Reading an antibody interface with a DUF6970 domain, one step at a time

A phenylalanine in a glycine-rich loop is the landmark of this site on the DUF6970 domain-containing protein from Hanamia caeni. The binder is an antibody Fv, with heavy (HC) and light (LC) variable domains, each numbered sequentially along the sequence shown. None of these antibodies has been made or assayed, so every structure and binding outcome is computed.

Target: MSANASIGAPQSITRYSFHGKTVYYLKSACCDKYNIVYDSACNLLGFPDGGFTGKGDGKMVDFHREATDGKIVWKKE

Starting design: VH: QVQLQQSGPELVKPGASVKISCKASGYSSTFYIMSWVKQRPGEGPEWIGRIASYNGDTSSTGKFKDKATLTADKSSNTAYIHLSSLTSEDSAVYFCAREDLLTDDFYWGQGTTLTVSS VL: DIQMTQSPASLSASVGEAVTITCRLSENLDNNVAWYQQKQGKSPQLLVYRASNLYEGVPSRFSGSGSGTQFSLKINSLQPEDFGTYYCQHDYNNINTFGGGTKLEIK

In silico complex, binder last:
């Protein structure tokens, strides 16, 4: 996932099944940062949480309710 | 440093349309939320709506649903508000506010004065 | 519709005093209340987000608090640059609403 190098290393990456797709949730290293979801082709899908409201971009708020089969696939340290 | 530059003041007649631009310069990503705010003289700000640059998704109040159309041109790092069927009630200063989703920067434009006069 | 009632509408205070401005929501919401300062002829500037988080670069004399339906902005030891108009704002379901404002004046 080379796109995440331009915004700093995440704290963790968790793989999920979301809306019939395998996606990757990148949790940022610090509070109040946006967290990112990518698909398996490294396309940015959205920002489910983080940011000023804690609700990301406000258009992916269902992510944590509907994402399933979460498995941490990378963790800092 | 990011700066937001809005297009210049507009003087238009009732029934016309206008398009106000808001362009980011300096370092910025192309992943942002642009919000638009209306402020009439002597009044507080009124939120119009917002657009996500990366997918074009918008949110707005019902009051502005048929008045304002929000667009974003990712290649030019510019967002627009199109105001239609103008009346004197649309005379105001219009502000854009940009939240960069990758850098967490948050900036306001300088405002654009719209005057609708017969 | 979510309604915000901001009080007081205007407030006179001296440099060095502390002031508190309040914002009441018509419904119990999450804590996505922000506070803005606006100088005459300028755009609003963010002070506090998500009720109590101070935006970077904002002086520590500013603080926000509250939950549920009642939120407050406190300014300790007012400085000359703090006079202006203050607005609360909430974000709920991607719809934002501003409060009516509080004009903070000298004396």
């Amino acid at each position: 996932m080379s796109a995440n190098a331009s915004i700093g290393a995440p704290q963790s990456i968790t793989r999920y099944s979301f809306h019939g797709k395998t996606v990757y949730y990148l949790k940022s290293a610090c509070c109040d940062k946006y967290n990112i979801v990518y698909d398996s082709a490294c396309n940015l899908l959205g920002f489910p949480d983080g940011g000023f409201t804690g609700k990301g971009d406000g258009k992916m708020v269902d992510f944590h309710r509907e994402a399933t089969d979460g498995k941490i696939v990378w963790k800092k340290e | 440093q990011v700066q937001l530059q809005q297009s210049g003041p507009e003087l238009v007649k009732p029934g016309a349309s206008v398009k106000i631009s808001c362009k980011a310069s300096g370092y910025s990503s192309t992943f942002y939320i642009m919000s638009w705010v209306k402020q009439r003289p002597g009044e507080g700000p009124e939120w119009i709506g917002r657009i996500a640059s990366y997918n074009g998704d918008t949110s707005s109040t019902g009051k502005f649903k048929d008045k304002a159309t929000l667009t974003a041109d990712k290649s030019s790092n510019t967002a627009y508000i199109h105001l239609s069927s103008l009346t004197s009630e649309d005379s105001a200063v219009y502000f854009c506010a940009r939240e960069d989703l990758l850098t967490d920067d948050f900036y306001w434009g300088q405002g654009t004065t719209l005057t609708v006069s017969s | 519709d979510i309604q915000m009632t901001q009080s007081p509408a205007s407030l006179s205070a001296s440099v060095g005093e502390a002031v508190t401005i309040t914002c009441r929501l018509s419904e119990n919401l999450d804590n996505n209340v922000a506070w803005y300062q606006q100088k005459q002829g300028k755009s609003p500037q963010l002070l506090v987000y998500r009720a109590s988080n101070l935006y970077e670069g904002v002086p520590s004399r500013f603080s926000g608090s509250g939950s549920g339906t009642q939120f407050s902005l406190k300014i300790n030891s007012l400085q000359p640059e703090d006079f202006g108009t203050y607005y609360c704002q909430h974000d709920y379901n991607n719809i934002n609403t501003f409060g009516g404002g509080t004009k903070l004046e000298i004396k």

Residues marked HC or LC belong to the antibody, and all others to the target. The landmark, F52, is initially surrounded by HC E99, HC F106, LC L46, LC Y49, LC R50 and LC Y55. Around it, mostly in loops, lie charged D32, K33, K55, D57 and K59 and greasier Y34, L44 and F47. Each step applies one or more swaps to the parent, the best design so far, and is compared with it.

Step 1. LC D30->S replaces an aspartate in CDR-L1 that forms a salt bridge with K55. Predicted affinity falls, and the parent stays. The variant cannot be placed reliably on the target, so its contacts are unknown. Serine is short and neutral, which makes loss of the charge pair a likely cause.

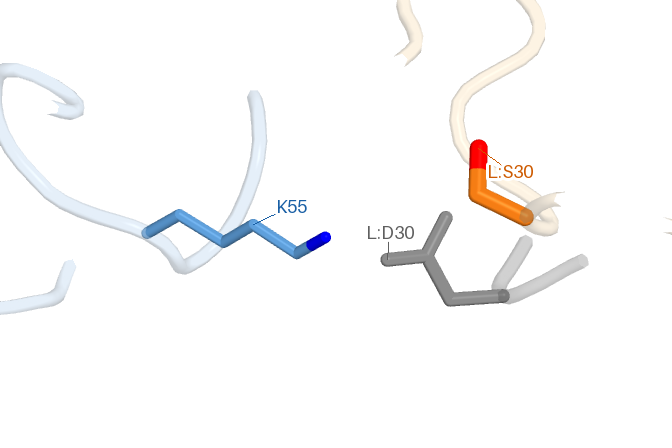
LC D30->S beside target K55, with the old side chain gray, the new one orange and target residues blue. In every panel, a dashed line is a polar contact in that particular model; the text counts only contacts that most of the models share.

Step 2. LC R50->K alters a CDR-L2 arginine that pairs with D32, hydrogen-bonds to the backbone of G51 and F52, and lies against F52 and T53. The variant is expected to be a much weaker binder and is dropped. No dependable structure emerges. Lysine keeps the positive charge, so what matters is probably arginine's flat guanidinium group, which can reach several acceptors while packing against the loop.

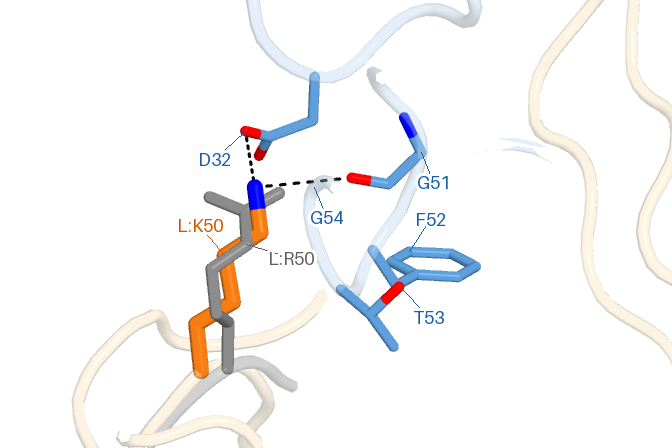
LC R50->K with target D32, G51, F52, T53 and G54.

Step 3. HC D104->M changes a CDR-H3 aspartate that rests against K33 and makes a salt bridge with it. Predicted affinity rises sharply, and this design becomes the parent. Methionine still touches K33 and also reaches D32, Y34, G51 and F52. A flexible, nonpolar chain seems to fill the space between these two loops, repaying the lost salt bridge. Removing an acid near D32 may also help.

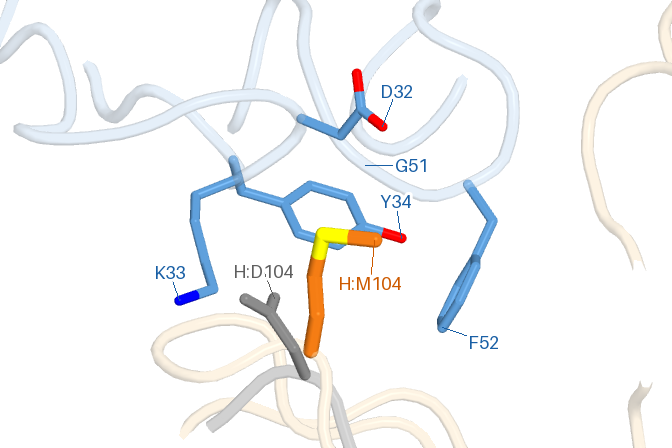
HC D104->M among target D32, K33, Y34, G51 and F52.

Step 4. HC M104->D/HC F106->A restores the aspartate where methionine spans both loops, and trims a CDR-H3 ring that leans on F52. Predicted affinity is far lower, so the parent is kept. The binding geometry is uncertain. Undoing step 3 could explain a large loss by itself, leaving the worth of HC F106 unresolved.

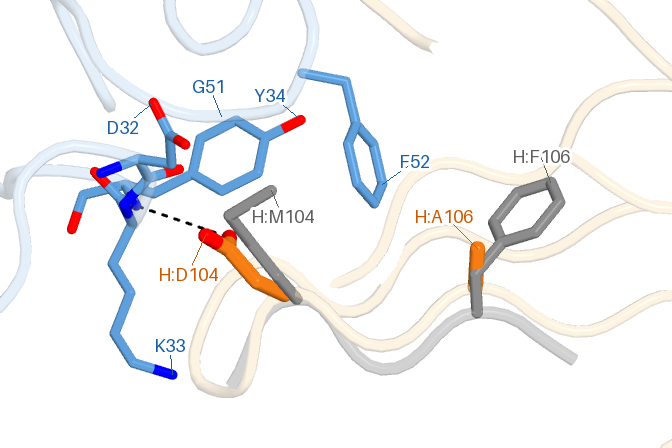
HC M104->D/HC F106->A with target D32, K33, Y34, G51 and F52.

Step 5. HC L102->I moves the branch point of a CDR-H3 side chain that contacts F47. Predicted affinity is essentially unchanged, and the swap is not adopted. Isoleucine leaves F47 and only grazes K33 and I36, suggesting that this particular contact with F47 contributes little.

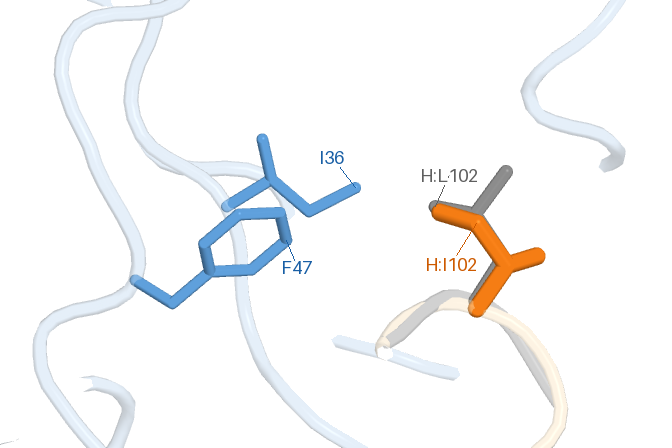
HC L102->I near target I36 and F47.

Step 6. LC Y55->F removes the hydroxyl from a CDR-L2 ring that sits against F52. The variant is expected to bind about as well as the parent, which remains in place. Phenylalanine keeps the contact, so the hydroxyl appears dispensable.

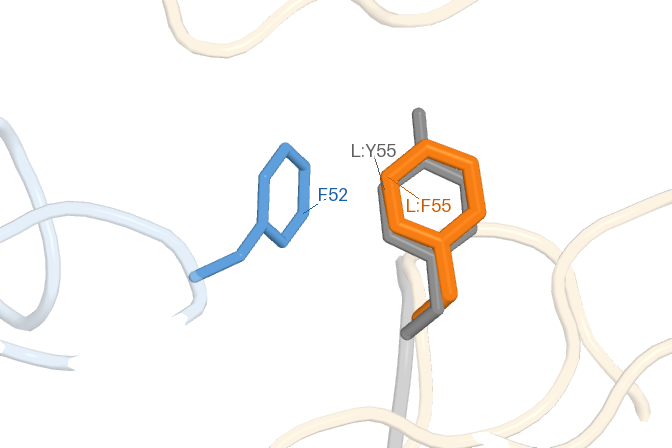
LC Y55->F next to target F52.

Step 7. HC F31->Y adds a hydroxyl to a CDR-H1 ring that touches L44. Predicted affinity holds level, and the parent stands. Tyrosine meets L44 too and finds no new partner, so either ring seems to serve.

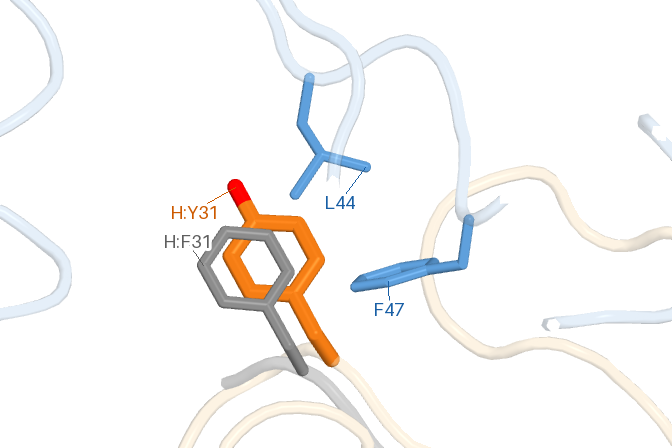
HC F31->Y with target L44 and F47.

Step 8. HC M104->P/LC I95->R exchanges the methionine contacting D32, K33, Y34, G51 and F52, along with a CDR-L3 isoleucine that has no lasting target contact. A much weaker binder is expected, and both swaps are discarded. The model settles on no trustworthy arrangement. Proline lacks methionine's reach and constrains the backbone, a plausible cause, but the added arginine could also be responsible.

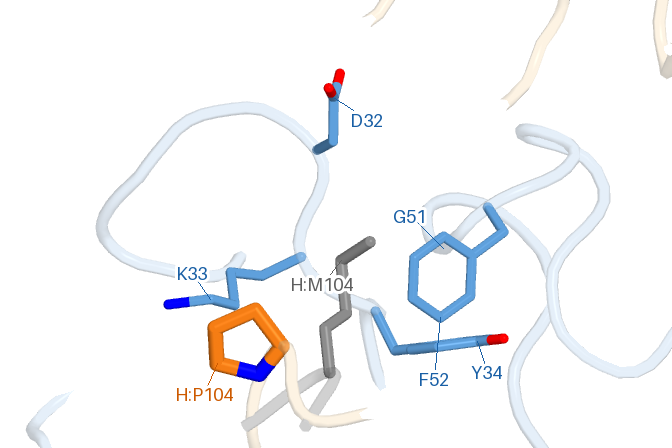
HC M104->P, with the variant laid onto the parent's pose, beside target D32, K33, Y34, G51 and F52.

Step 9. HC T103->Y enlarges a CDR-H3 residue that only brushes K33. Predicted affinity hardly moves, and threonine is retained. The tyrosine reaches I7, and its backbone hydrogen-bonds to K33. These added contacts do not explain the flat result, a reminder that touching more of the target need not help.

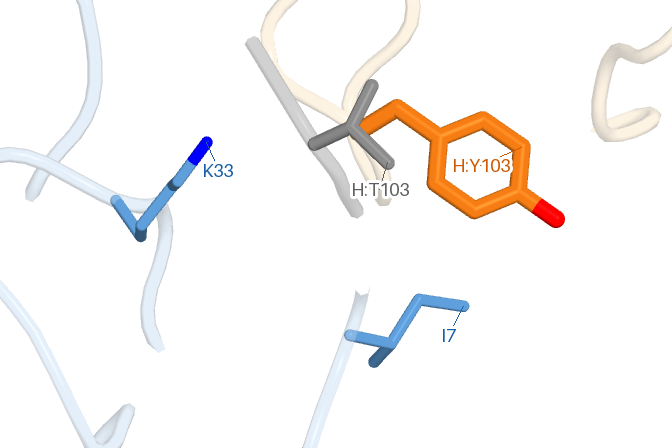
HC T103->Y with target I7 and K33.

Step 10. LC R50->Y revisits the arginine, which in the current parent pairs with D32, bonds to the G51 backbone and touches T53. Predicted affinity is lower, so arginine stays. Tyrosine preserves only the T53 contact. Together with step 2, this suggests that neither a flat group nor a positive charge suffices alone, whereas arginine supplies both.

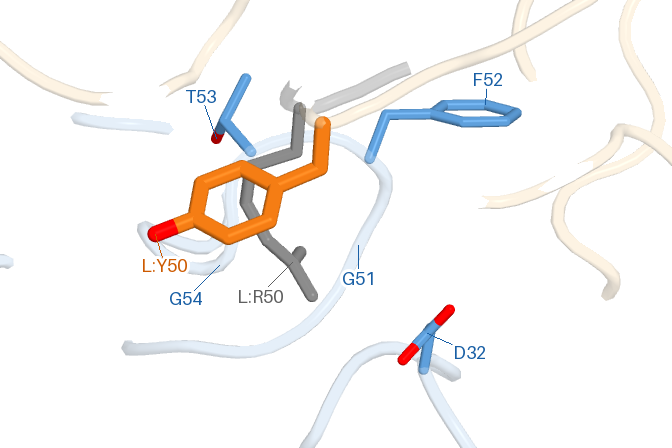
LC R50->Y with target D32, G51, F52, T53 and G54.

Step 11. HC Y54->I/HC L102->K replaces a CDR-H2 tyrosine that lies against L44, F47 and D57 and hydrogen-bonds to D57, plus the leucine touching F47. The pair is expected to give a weaker binder and is set aside. HC I54 merely skims L44, L45 and G46, HC K102 rests on I36, and HC F31 gains contact with F47. Losing the tyrosine's ring and hydrogen bond may be costly, as may putting a charge beside hydrophobic residues; this step cannot separate the two.

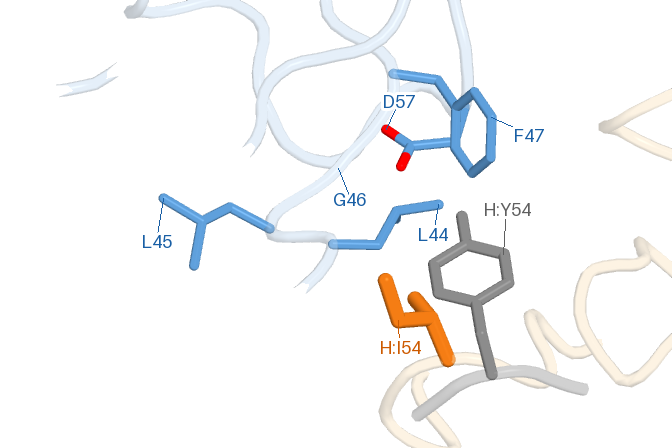
HC Y54->I with target L44, L45, G46, F47 and D57.

Step 12. HC L101->Q/LC Y49->S changes a CDR-H3 leucine nestled against Y34 and F47, and a framework tyrosine that touches F52 and D32 and hydrogen-bonds to D32. Predicted affinity falls steeply, and the parent carries on. No reliable complex is obtained. Both swaps put polar groups where greasy surface met aromatic rings, so either or both could account for the loss.

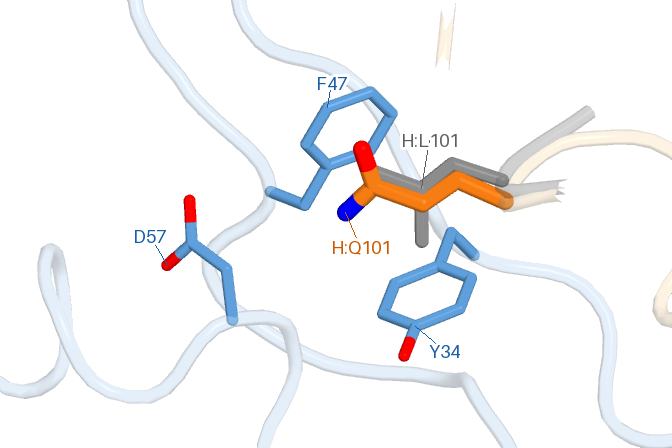
HC L101->Q with target Y34, F47 and D57.

Step 13. HC L102->I/LC N32->I alters the leucine on F47 and a CDR-L1 asparagine that touches T53. This variant is expected to be a stronger binder, and both swaps pass into the new parent. LC I32 contacts K55 as well as T53, HC I102 again only grazes K33 and I36, and HC I33 now meets D57. Because HC L102->I alone made no clear difference in step 5, LC I32 probably drives the gain, perhaps by covering threonine's methyl group and lysine's hydrocarbon stem.

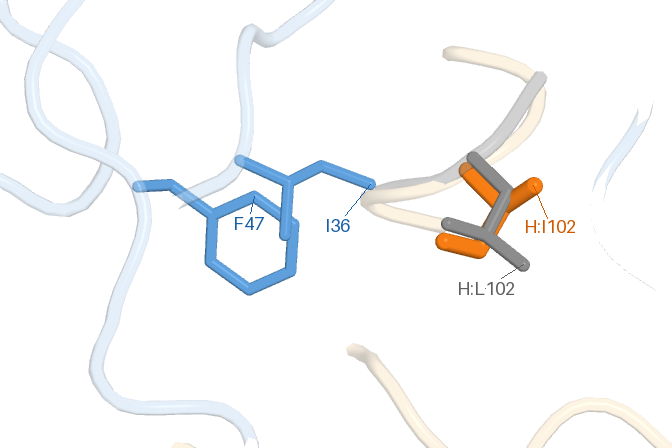
HC L102->I near target I36 and F47.

Step 14. HC S28->T adds a methyl group to a CDR-H1 residue with no persistent target contact. Predicted affinity stays about the same, and the parent is unchanged. Threonine makes no lasting contact either, as fits a position outside the interface.

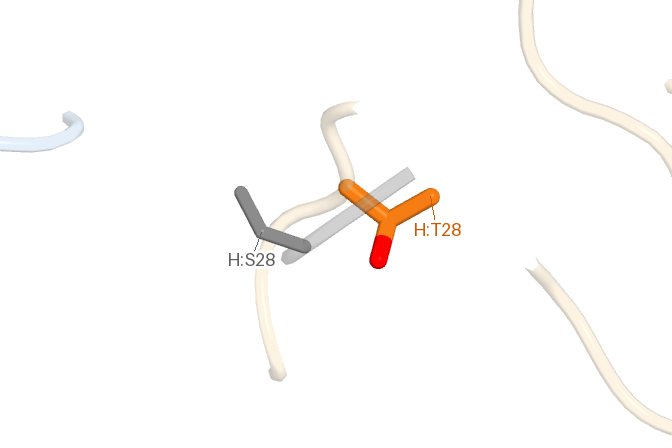
HC S28->T, with no target residue close enough to be drawn.

Step 15. HC A52->I enlarges a CDR-H2 alanine that does not consistently reach the target. Predicted affinity is higher, and the swap is kept. Isoleucine lies against D57 and K59, while HC I102 picks up F47 and HC S59 loses its hydrogen bond to K59. The larger side chain probably fills a gap beside this loop, outweighing the lost bond.

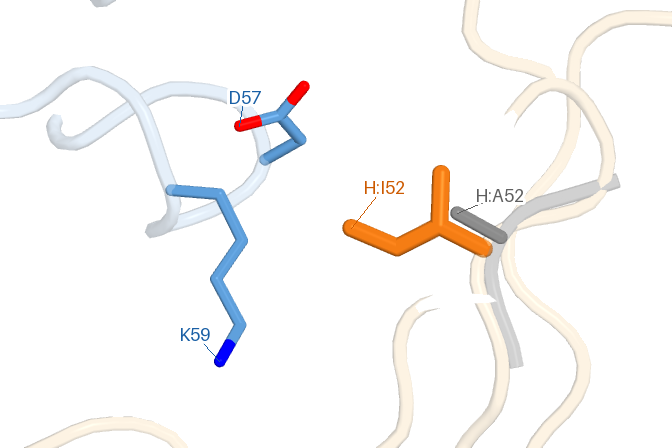
HC A52->I against target D57 and K59.

The best design overall carries HC A52->I/HC L102->I/HC D104->M/LC N32->I. It is expected to be a much stronger binder than the starting design, and its interface is modelled with confidence.

Final design: VH: QVQLQQSGPELVKPGASVKISCKASGYSSTFYIMSWVKQRPGEGPEWIGRIISYNGDTSSTGKFKDKATLTADKSSNTAYIHLSSLTSEDSAVYFCAREDLITMDFYWGQGTTLTVSS VL: DIQMTQSPASLSASVGEAVTITCRLSENLDNIVAWYQQKQGKSPQLLVYRASNLYEGVPSRFSGSGSGTQFSLKINSLQPEDFGTYYCQHDYNNINTFGGGTKLEIK

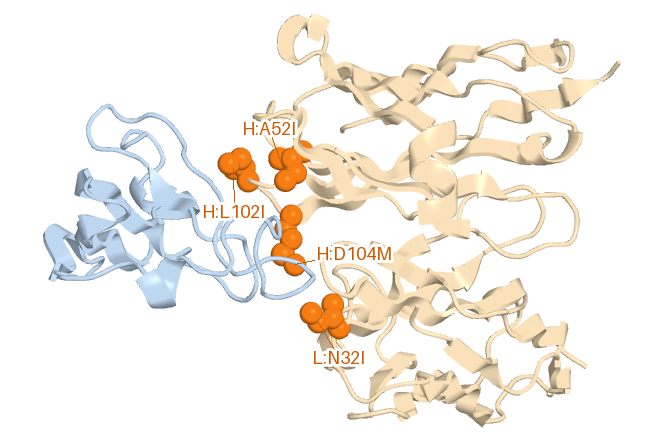
The whole final complex, with the target pale blue, the binder pale orange and side chains that differ from the start as orange spheres.

For this target, the predictions favor nonpolar packing combined with a few well-placed charges. They favor methionine at HC 104, spanning Y34 and F52, isoleucine at HC 52 against D57 and K59, and probably isoleucine at LC 32 against T53 and K55. Even charged target residues offer useful packing surface. Among the charges, they favor arginine at LC 50 for D32 and the neighboring backbone, and aspartate at LC 30 for K55.

HC Y54, HC L101, HC F106 and LC Y49 cover the target's aromatic residues and are prudent to keep, although each was changed only alongside another swap. There is more latitude elsewhere: phenylalanine or tyrosine at HC 31 and LC 55, leucine or isoleucine at HC 102, threonine or tyrosine at HC 103, and serine or threonine at HC 28. The predictions argue against aspartate at HC 104, lysine or tyrosine at LC 50 and serine at LC 30, and, less firmly, against proline at HC 104 or shrinking or polarizing the side chains around Y34, F47 and F52.